# Reshaping a nanobody against an Asp23/Gls24 protein

The target is an Asp23/Gls24 family envelope stress response protein from Actinomycetes. The site combines a helical surface with nearby strands and loops, and our binder is a 125-residue nanobody. Every structure and outcome here is computed, and no affinity has been measured.

Target sequence: MSSDEAPDQAEAVATAVLAVPGVHSLHAGLLGEAATYLPGRRVNGVRLGADDCEVHVVLAWDVPVLETADRVRVAVEPLVAGPVHVTVEDLAPQADQP

Starting nanobody: EVQLVESGGGLVQPGGSLRLSCAASGFTISSSIMAWFRQAPGKEREGVSGIRVSDGRTYYADSVKGRFTISSDNAKNTVYLQMNSLRPEDTAVYYCARFVSRRYSPGSTDDGFYWGKGTLVTVSS

Predicted structure:
């Protein structure tokens, strides 16, 4: 796997996750363990393994959590080679709220 | 075993007030996100208010902002919903809920919350 494909893939996953209605943000995990680290930056909430992909999200506090997590999984599946594991780390206010 | 027990529901006239309580056991609320949801007859369950107990951050549905206040008491392991200026459209069964961080699998029926049994609030003349 080339280094160019890994950054593109992590960012493509992040973009797809954030486009799912009800997703507030990506979450790097408590220790930053759920992130892809790149030179000079990181992609929070995406960990690309050899055989799987982990996405870690913060959802809007009032959405149907199970349905939203499943939509995240479905959105990411075509972008990666293995199973997609979705962890909802936290809940947050709706987008565009102070 | 995790349990959430709601109380404080009842019949109240429009413009009145009620205070709901959610007594938690089997875990300490201080590290949890606690929330109130409600379900009116024939409607889907909807979020009302939530609180991240560790830092006091609160969440409110637009329909209740300025009228409802969520709070917690760590010593009593209890969450409260103060409901003021009640309207007939607030009539619903109110559920206390605990959110847990978790990994979701395809086909799961677990919605990520521990739920109480609910308490009925009726706002009517």
């Amino acid at each position: 796997m080339s280094s160019d494909e890994a950054p593109d893939q992590a960012e493509a996953v992040a973009t797809a996750v954030l486009a799912v209605p009800g997703v507030h943000s990506l979450h790097a995990g408590l220790l930053g363990e759920a992130a892809t680290y790149l030179p000079g930056r990181r992609v929070n909430g995406v960990r690309l393994g050899a055989d799987d992909c982990e996405v870690h999200v913060v959802l809007a506090w009032d959405v149907p959590v199970l349905e939203t997590a499943d939509r995240v999984r479905v959105a990411v599946e075509p972008l990666v080679a293995g199973p997609v594991h979705v962890t909802v780390e936290d809940l947050a206010p709706q987008a565009d709220q102070p | 075993e995790v349990q959430l027990v709601e109380s404080g529901g009842g019949l109240v006239q429009p413009g009145g007030s009620l205070r709901l309580s959610c007594a938690a056991s089997g875990f300490t609320i201080s590290s949890s996100i606690m929330a109130w949801f409600r379900q009116a007859p024939g409607k889907e369950r909807e979020g009302v208010s939530g609180i991240r107990v560790s830092d006091g951050r609160t969440y409110y549905a637009d329909s209740v902002k300025g009228r409802f206040t969520i709070s917690s008491d760590n010593a009593k392991n209890t969450v409260y919903l103060q409901m003021n200026s009640l309207r007939p459209e607030d009539t619903a069964v109110y559920y206390c809920a605990r959110f847990v961080s978790r990994r979701y699998s395809p086909g799961s029926t677990d919605d990520g919350f521990y739920w109480g049994k609910g308490t009925l609030v009726t706002v009517s003349s």

Residues are numbered sequentially along each chain, without an antibody numbering scheme. In the starting model, the nanobody's CDR3 loop runs along the target strand from H85 to V88 and reaches the helical residues V65, L66, A69 and R73. CDR2 meets the target's W61, D90, L91 and P93, and CDR1 also touches L91.

All substitutions are in the nanobody. Each mutant is compared with the parent sequence, meaning the best design so far.

## R102→N and R103→W

Which way do R102→N and R103→W move predicted binding? Downward. In the parent, these CDR3 residues follow the target strand, with R102 making a backbone hydrogen bond to V88 and R103 resting against H85. The mutant has no reliable pose, so its contacts are unknown. It sheds two positive charges against an acidic target, which may matter, but neither substitution can be singled out.

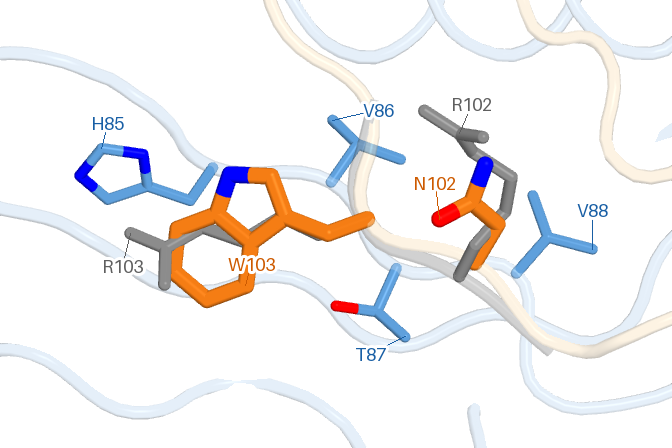
R102→N and R103→W beside the target's H85 to V88, with old side chains in gray, new ones in orange and target residues in blue. Here and below, any dashes link polar atoms that lie close in one sampled model; the description keeps to bonds found in a majority of the models.

## F99→Y and R103→N

Is F99→Y with R103→N a neutral change? No, it is predicted to be detrimental. In the parent, CDR3's F99 lies against the target's V88, E89, D90 and L91. Tyrosine adds a hydroxyl to that ring, while asparagine shortens the side chain facing the target's H85. The modelled complex is too uncertain to show which change causes trouble.

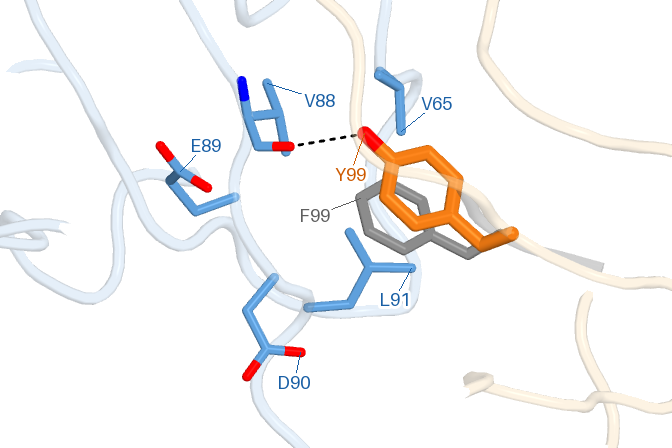
F99→Y near the target's V65 and V88 to L91.

## F99→Y and Y104→F

Is F99→Y with Y104→F an upgrade? No, more of a predicted sidegrade. Y99 contacts the target's V65, V88 and L91 and hydrogen-bonds to the V88 backbone, but leaves E89 and D90. Further along CDR3, F104 preserves the tyrosine's packing against the target's V65, L66, A69 and V88, plus its backbone bond to V86. That patch is nonpolar, so the hydroxyl at 104 looks dispensable.

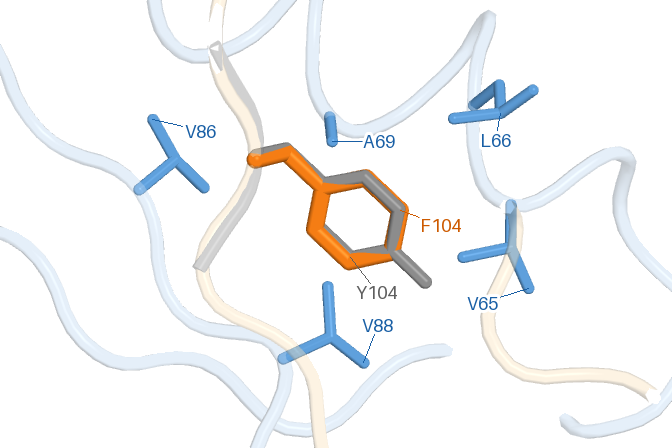
Y104→F among the target's V65, L66, A69, V86 and V88.

## Y104→V and D111→S

Would you keep the mutant with Y104→V and D111→S, or drop it? Either way, as predicted binding hardly shifts, so the parent stays. V104 retains the backbone bond to the target's V86 but packs only against A69, and the nanobody's F99 loses the target's E89. Meanwhile, CDR3's S111 settles against the target's V65 and L66, which aspartate only grazed. Removing a charge beside that greasy patch may offset the missing ring.

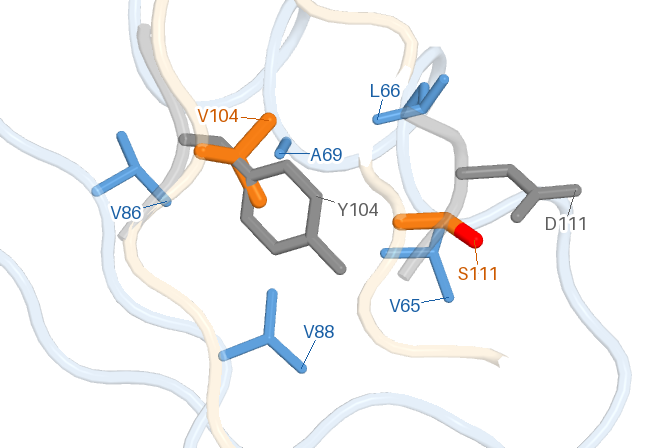
Y104→V and D111→S around the target's V65, L66, A69, V86 and V88.

## S101→R and Y104→W

Where do S101→R and Y104→W take predicted binding? It deteriorates. The parent's S101, in CDR3, hydrogen-bonds to the target's V88 backbone and touches E89, while Y104 covers the nonpolar patch. Both replacements are bulkier, so crowding is plausible, though no trustworthy pose emerges to confirm it.

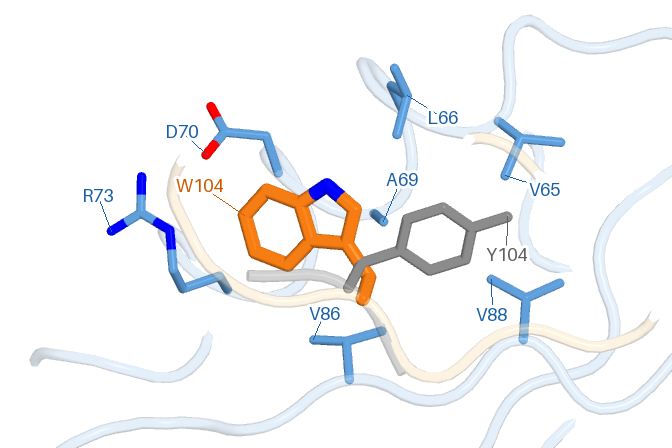
Y104→W near the target's V65, L66, A69, D70, R73, V86 and V88.

## Y59→H and D111→E

Are Y59→H and D111→E neutral together? No, the prediction worsens, and the binding arrangement becomes uncertain. In CDR2, the parent's Y59 leans on the target's W61 and P93 and hydrogen-bonds to the L91 backbone. Histidine offers a smaller, more polar ring there, while glutamate extends a negative charge near the target's V65 and L66. Either could be unwelcome.

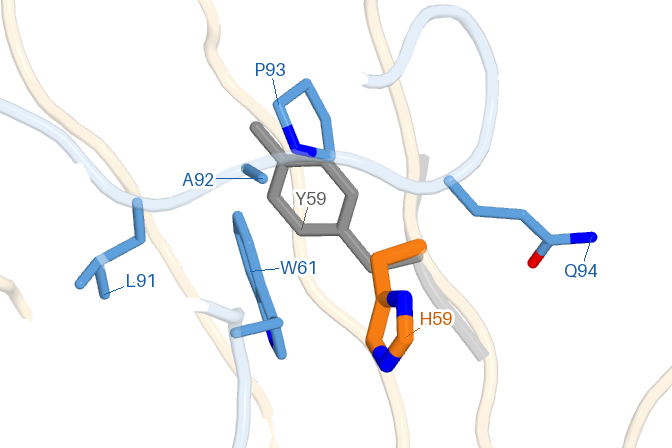
Y59→H beside the target's W61 and L91 to Q94.

## R103→P

Is R103→P an upgrade? No, the prediction calls it a sidegrade. Proline gives up arginine's contact with the target's H85 and merely brushes V86 and T87. The neighboring Y104 trades the target's V65 and V88 for V86 and D70, hydrogen-bonding to the latter, and the nanobody's F99 loses the target's E89. Arginine is therefore replaceable here, perhaps because the loop finds compensating contacts.

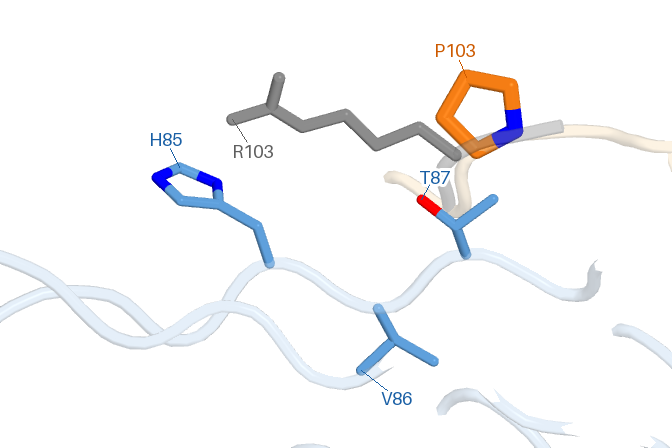
R103→P next to the target's H85, V86 and T87.

## S101→G and Y104→F

Keep or drop S101→G with Y104→F? Either would do, since predicted binding is about level, and the parent remains. Glycine loses serine's hydrogen bond to the target's V88 and scarcely reaches V88 or E89. F104 again reproduces the tyrosine's contacts, while F99 exchanges the target's E89 and D90 for V65. The serine's hydrogen bond seems to contribute little.

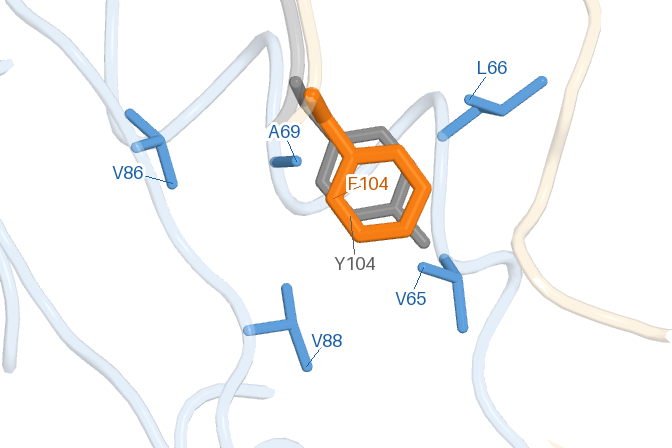
Y104→F against the target's V65, L66, A69, V86 and V88.

## Y59→F and S101→P

In which direction do Y59→F and S101→P send predicted binding? Upward, and this mutant becomes the parent sequence. F59 still packs against the target's W61 and P93, and P101 still touches E89, although their hydrogen bonds to the target's L91 and V88 backbones disappear. Phenylalanine suits nonpolar neighbors, and proline may stiffen CDR3. The contacts alone don't explain the gain, and the credit belongs to the pair.

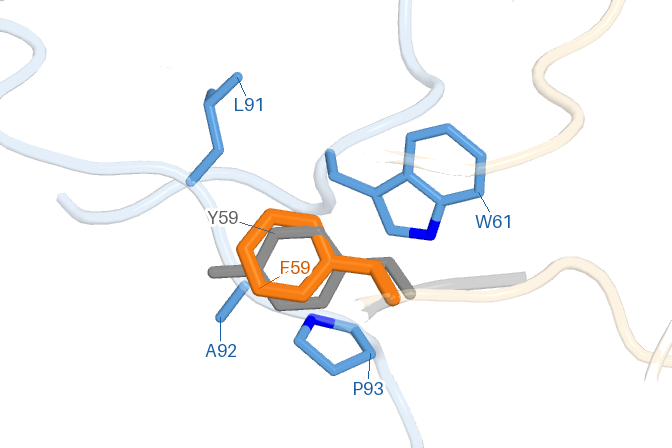
Y59→F beside the target's W61, L91, A92 and P93.

## F99→L

Is F99→L neutral? No, it is predicted to be highly detrimental. In the new parent, F99 spans the target's V88, D90 and L91, whereas the leucine mutant has no dependable pose. Leucine is hydrophobic too, so this position probably needs the breadth and flat shape of a ring. That fits the earlier tolerance of tyrosine alongside Y104→F.

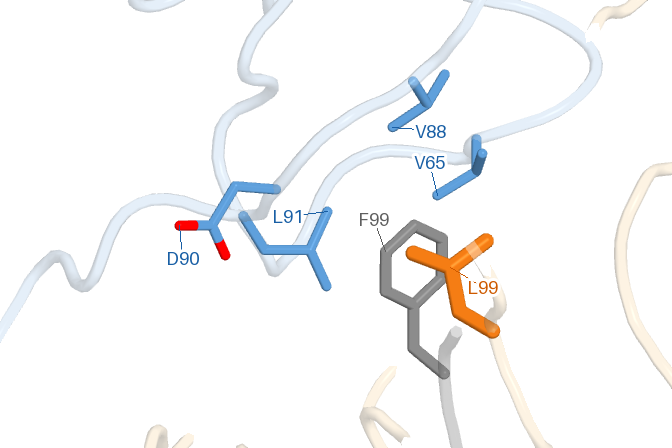
F99→L near the target's V65, V88, D90 and L91.

## R103→W and Y104→L

Is R103→W with Y104→L an upgrade? No, a predicted downgrade. W103 still lies against the target's H85 but lacks the hydrogen bond that arginine makes to it in this parent. L104 keeps the target's L66, A69 and V88 and the backbone bond to V86, but loses V65, which the nanobody's charged D111 now contacts. Either the lost bond or the poorer nonpolar cover could be responsible.

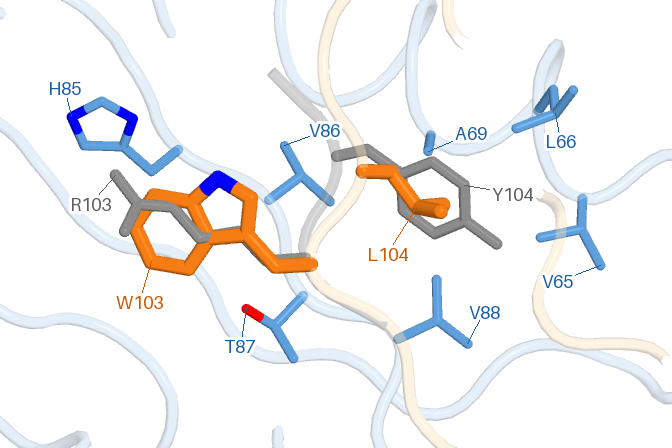
R103→W and Y104→L near the target's V65, L66, A69 and H85 to V88.

## F99→R

Would you keep F99→R or drop it? Drop it, because predicted binding suffers badly. The ring against the target's V88, D90 and L91 is gone, and the mutant cannot be placed with confidence. Arginine might seem a good partner for the acidic D90, but a flexible, charged side chain is probably a poor cover for valine and leucine.

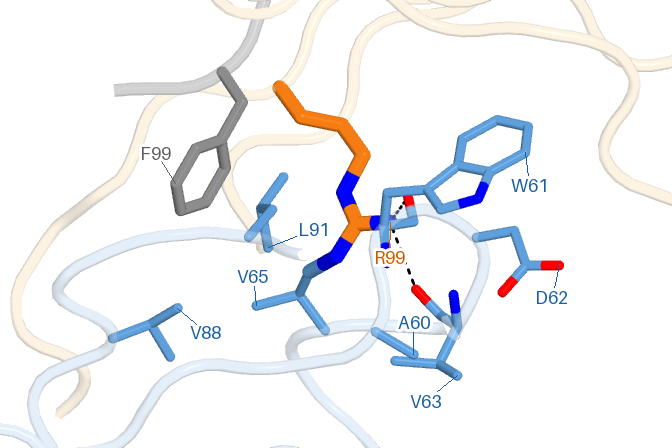
F99→R near the target's A60 to V63, V65, V88 and L91.

## P101→V and D110→E

How does predicted binding respond to P101→V and D110→E? It improves greatly, making this the new parent sequence. Locally, little changes: V101 touches the target's E89 as proline did, and CDR3's E110, like aspartate, only skims the target's L66. Elsewhere in the loop, Y104 gains packing against the target's V86, S105 hydrogen-bonds to H85, and P106 reaches P83. Valine favors an extended backbone and may seat the loop better along the strand, but its effect cannot be separated from glutamate's.

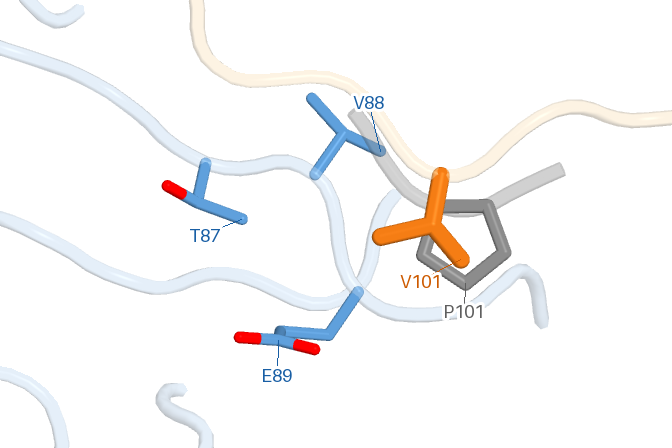
P101→V beside the target's T87, V88 and E89.

## F59→L and Y104→D

Is F59→L with Y104→D neutral? No, it is computed to be severely detrimental, with no credible pose. The parent's F59 covers the target's W61, A92 and P93, and Y104 covers V65, L66, A69, V86 and V88. Both rings go at once. An aspartate in that nonpolar patch looks especially costly, though leucine may share the blame.

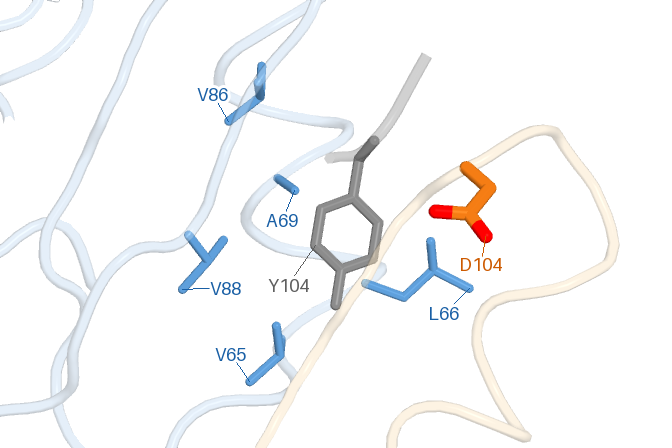
Y104→D, laid onto the parent's pose, among the target's V65, L66, A69, V86 and V88.

## Y104→I

Is Y104→I an upgrade? No, it is a steep predicted downgrade. Isoleucine keeps the backbone bond to the target's V86 and packs against L66 and A69, but no longer against V65, V86 or V88. Other CDR3 contacts go too: F99 with the target's E89, S105 with H85, and P106 with P83. The nanobody's D111 now presses on the target's V65 and L66.

The ring seems to support this parent's whole loop arrangement. Valine was tolerated earlier, but in a different parent and alongside D111→S, so the need for a ring may depend on its surroundings.

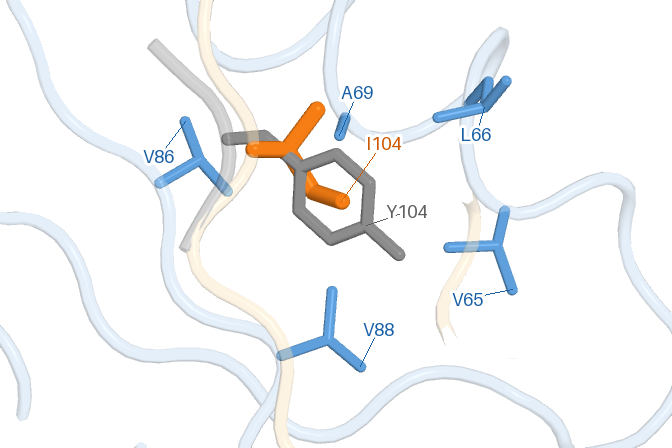
Y104→I among the target's V65, L66, A69, V86 and V88.

## R57→K

Should R57→K be kept or dropped? It makes little difference to predicted binding, so arginine stays. Both side chains reach from CDR2 to the target's P93. Each is long and positively charged, and this contact apparently doesn't need arginine's particular tip.

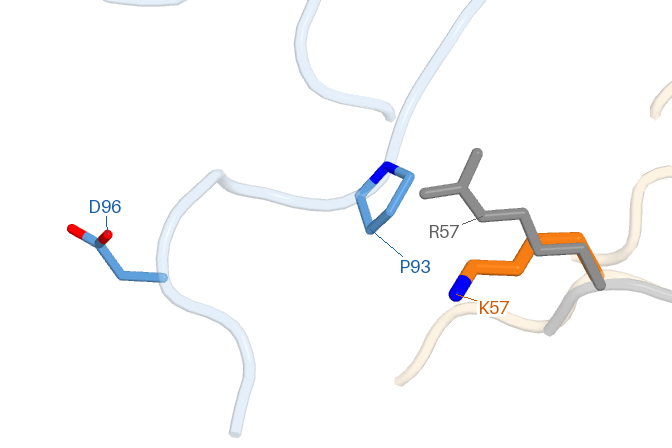
R57→K near the target's P93 and D96.

## P106→A

Which way does predicted binding go with P106→A? It improves, and the substitution is carried forward. In CDR3, alanine keeps proline's contact with the target's R73 and loses the one with P83. The contacts don't account for the gain, though removing proline's backbone constraint may let the loop settle more comfortably.

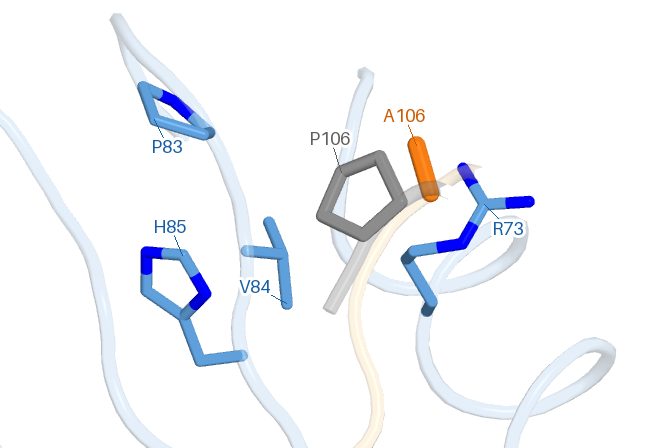
P106→A beside the target's R73, P83, V84 and H85.

## The resulting nanobody

The best design carries Y59→F, S101→V (by way of proline), P106→A and D110→E. Its modelled interface is confident, and its predicted binding is far better than the starting nanobody's.

Final sequence: EVQLVESGGGLVQPGGSLRLSCAASGFTISSSIMAWFRQAPGKEREGVSGIRVSDGRTFYADSVKGRFTISSDNAKNTVYLQMNSLRPEDTAVYYCARFVVRRYSAGSTEDGFYWGKGTLVTVSS

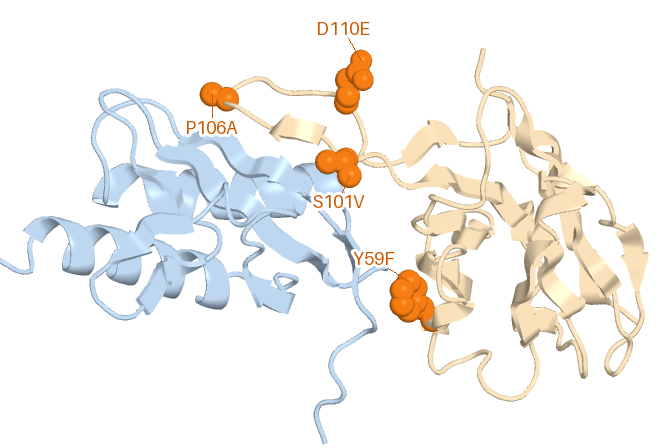
The whole final complex, with the target in pale blue, the nanobody in pale orange and side chains that differ from the start as orange spheres.

## What this target wants

The predictions favor aromatic rings on the target's nonpolar surfaces. The clearest cases are the nanobody's F99, against the target's V88 to L91, and Y104, across V65, L66, A69, V86 and V88. Phenylalanine and tyrosine both served at these positions in some early mutants. The nanobody's F59 adds a ring against the target's W61, A92 and P93, with no evident need for a hydroxyl.

Between the rings, the models favor CDR3 lying along the target strand, with backbone hydrogen bonds from R102 to the target's V88 and from Y104 to V86. Compact side chains suit the loop: valine at 101, introduced together with E110, and alanine at 106. At the edge, S105 hydrogen-bonds to the target's H85 and R103 forms a salt bridge with E54, while position 57 accepts arginine or lysine.

The nanobody's R52 forms a salt bridge with the target's D90, I33 contacts L91, and F113 contacts V65 and L91. These positions were never varied, so their importance is untested.

The predictions argue most strongly against leucine or arginine at 99 and isoleucine at 104. Tryptophan at 103 or 104, arginine at 101 and aspartate at 104 also deserve caution, although each was tried only alongside another substitution.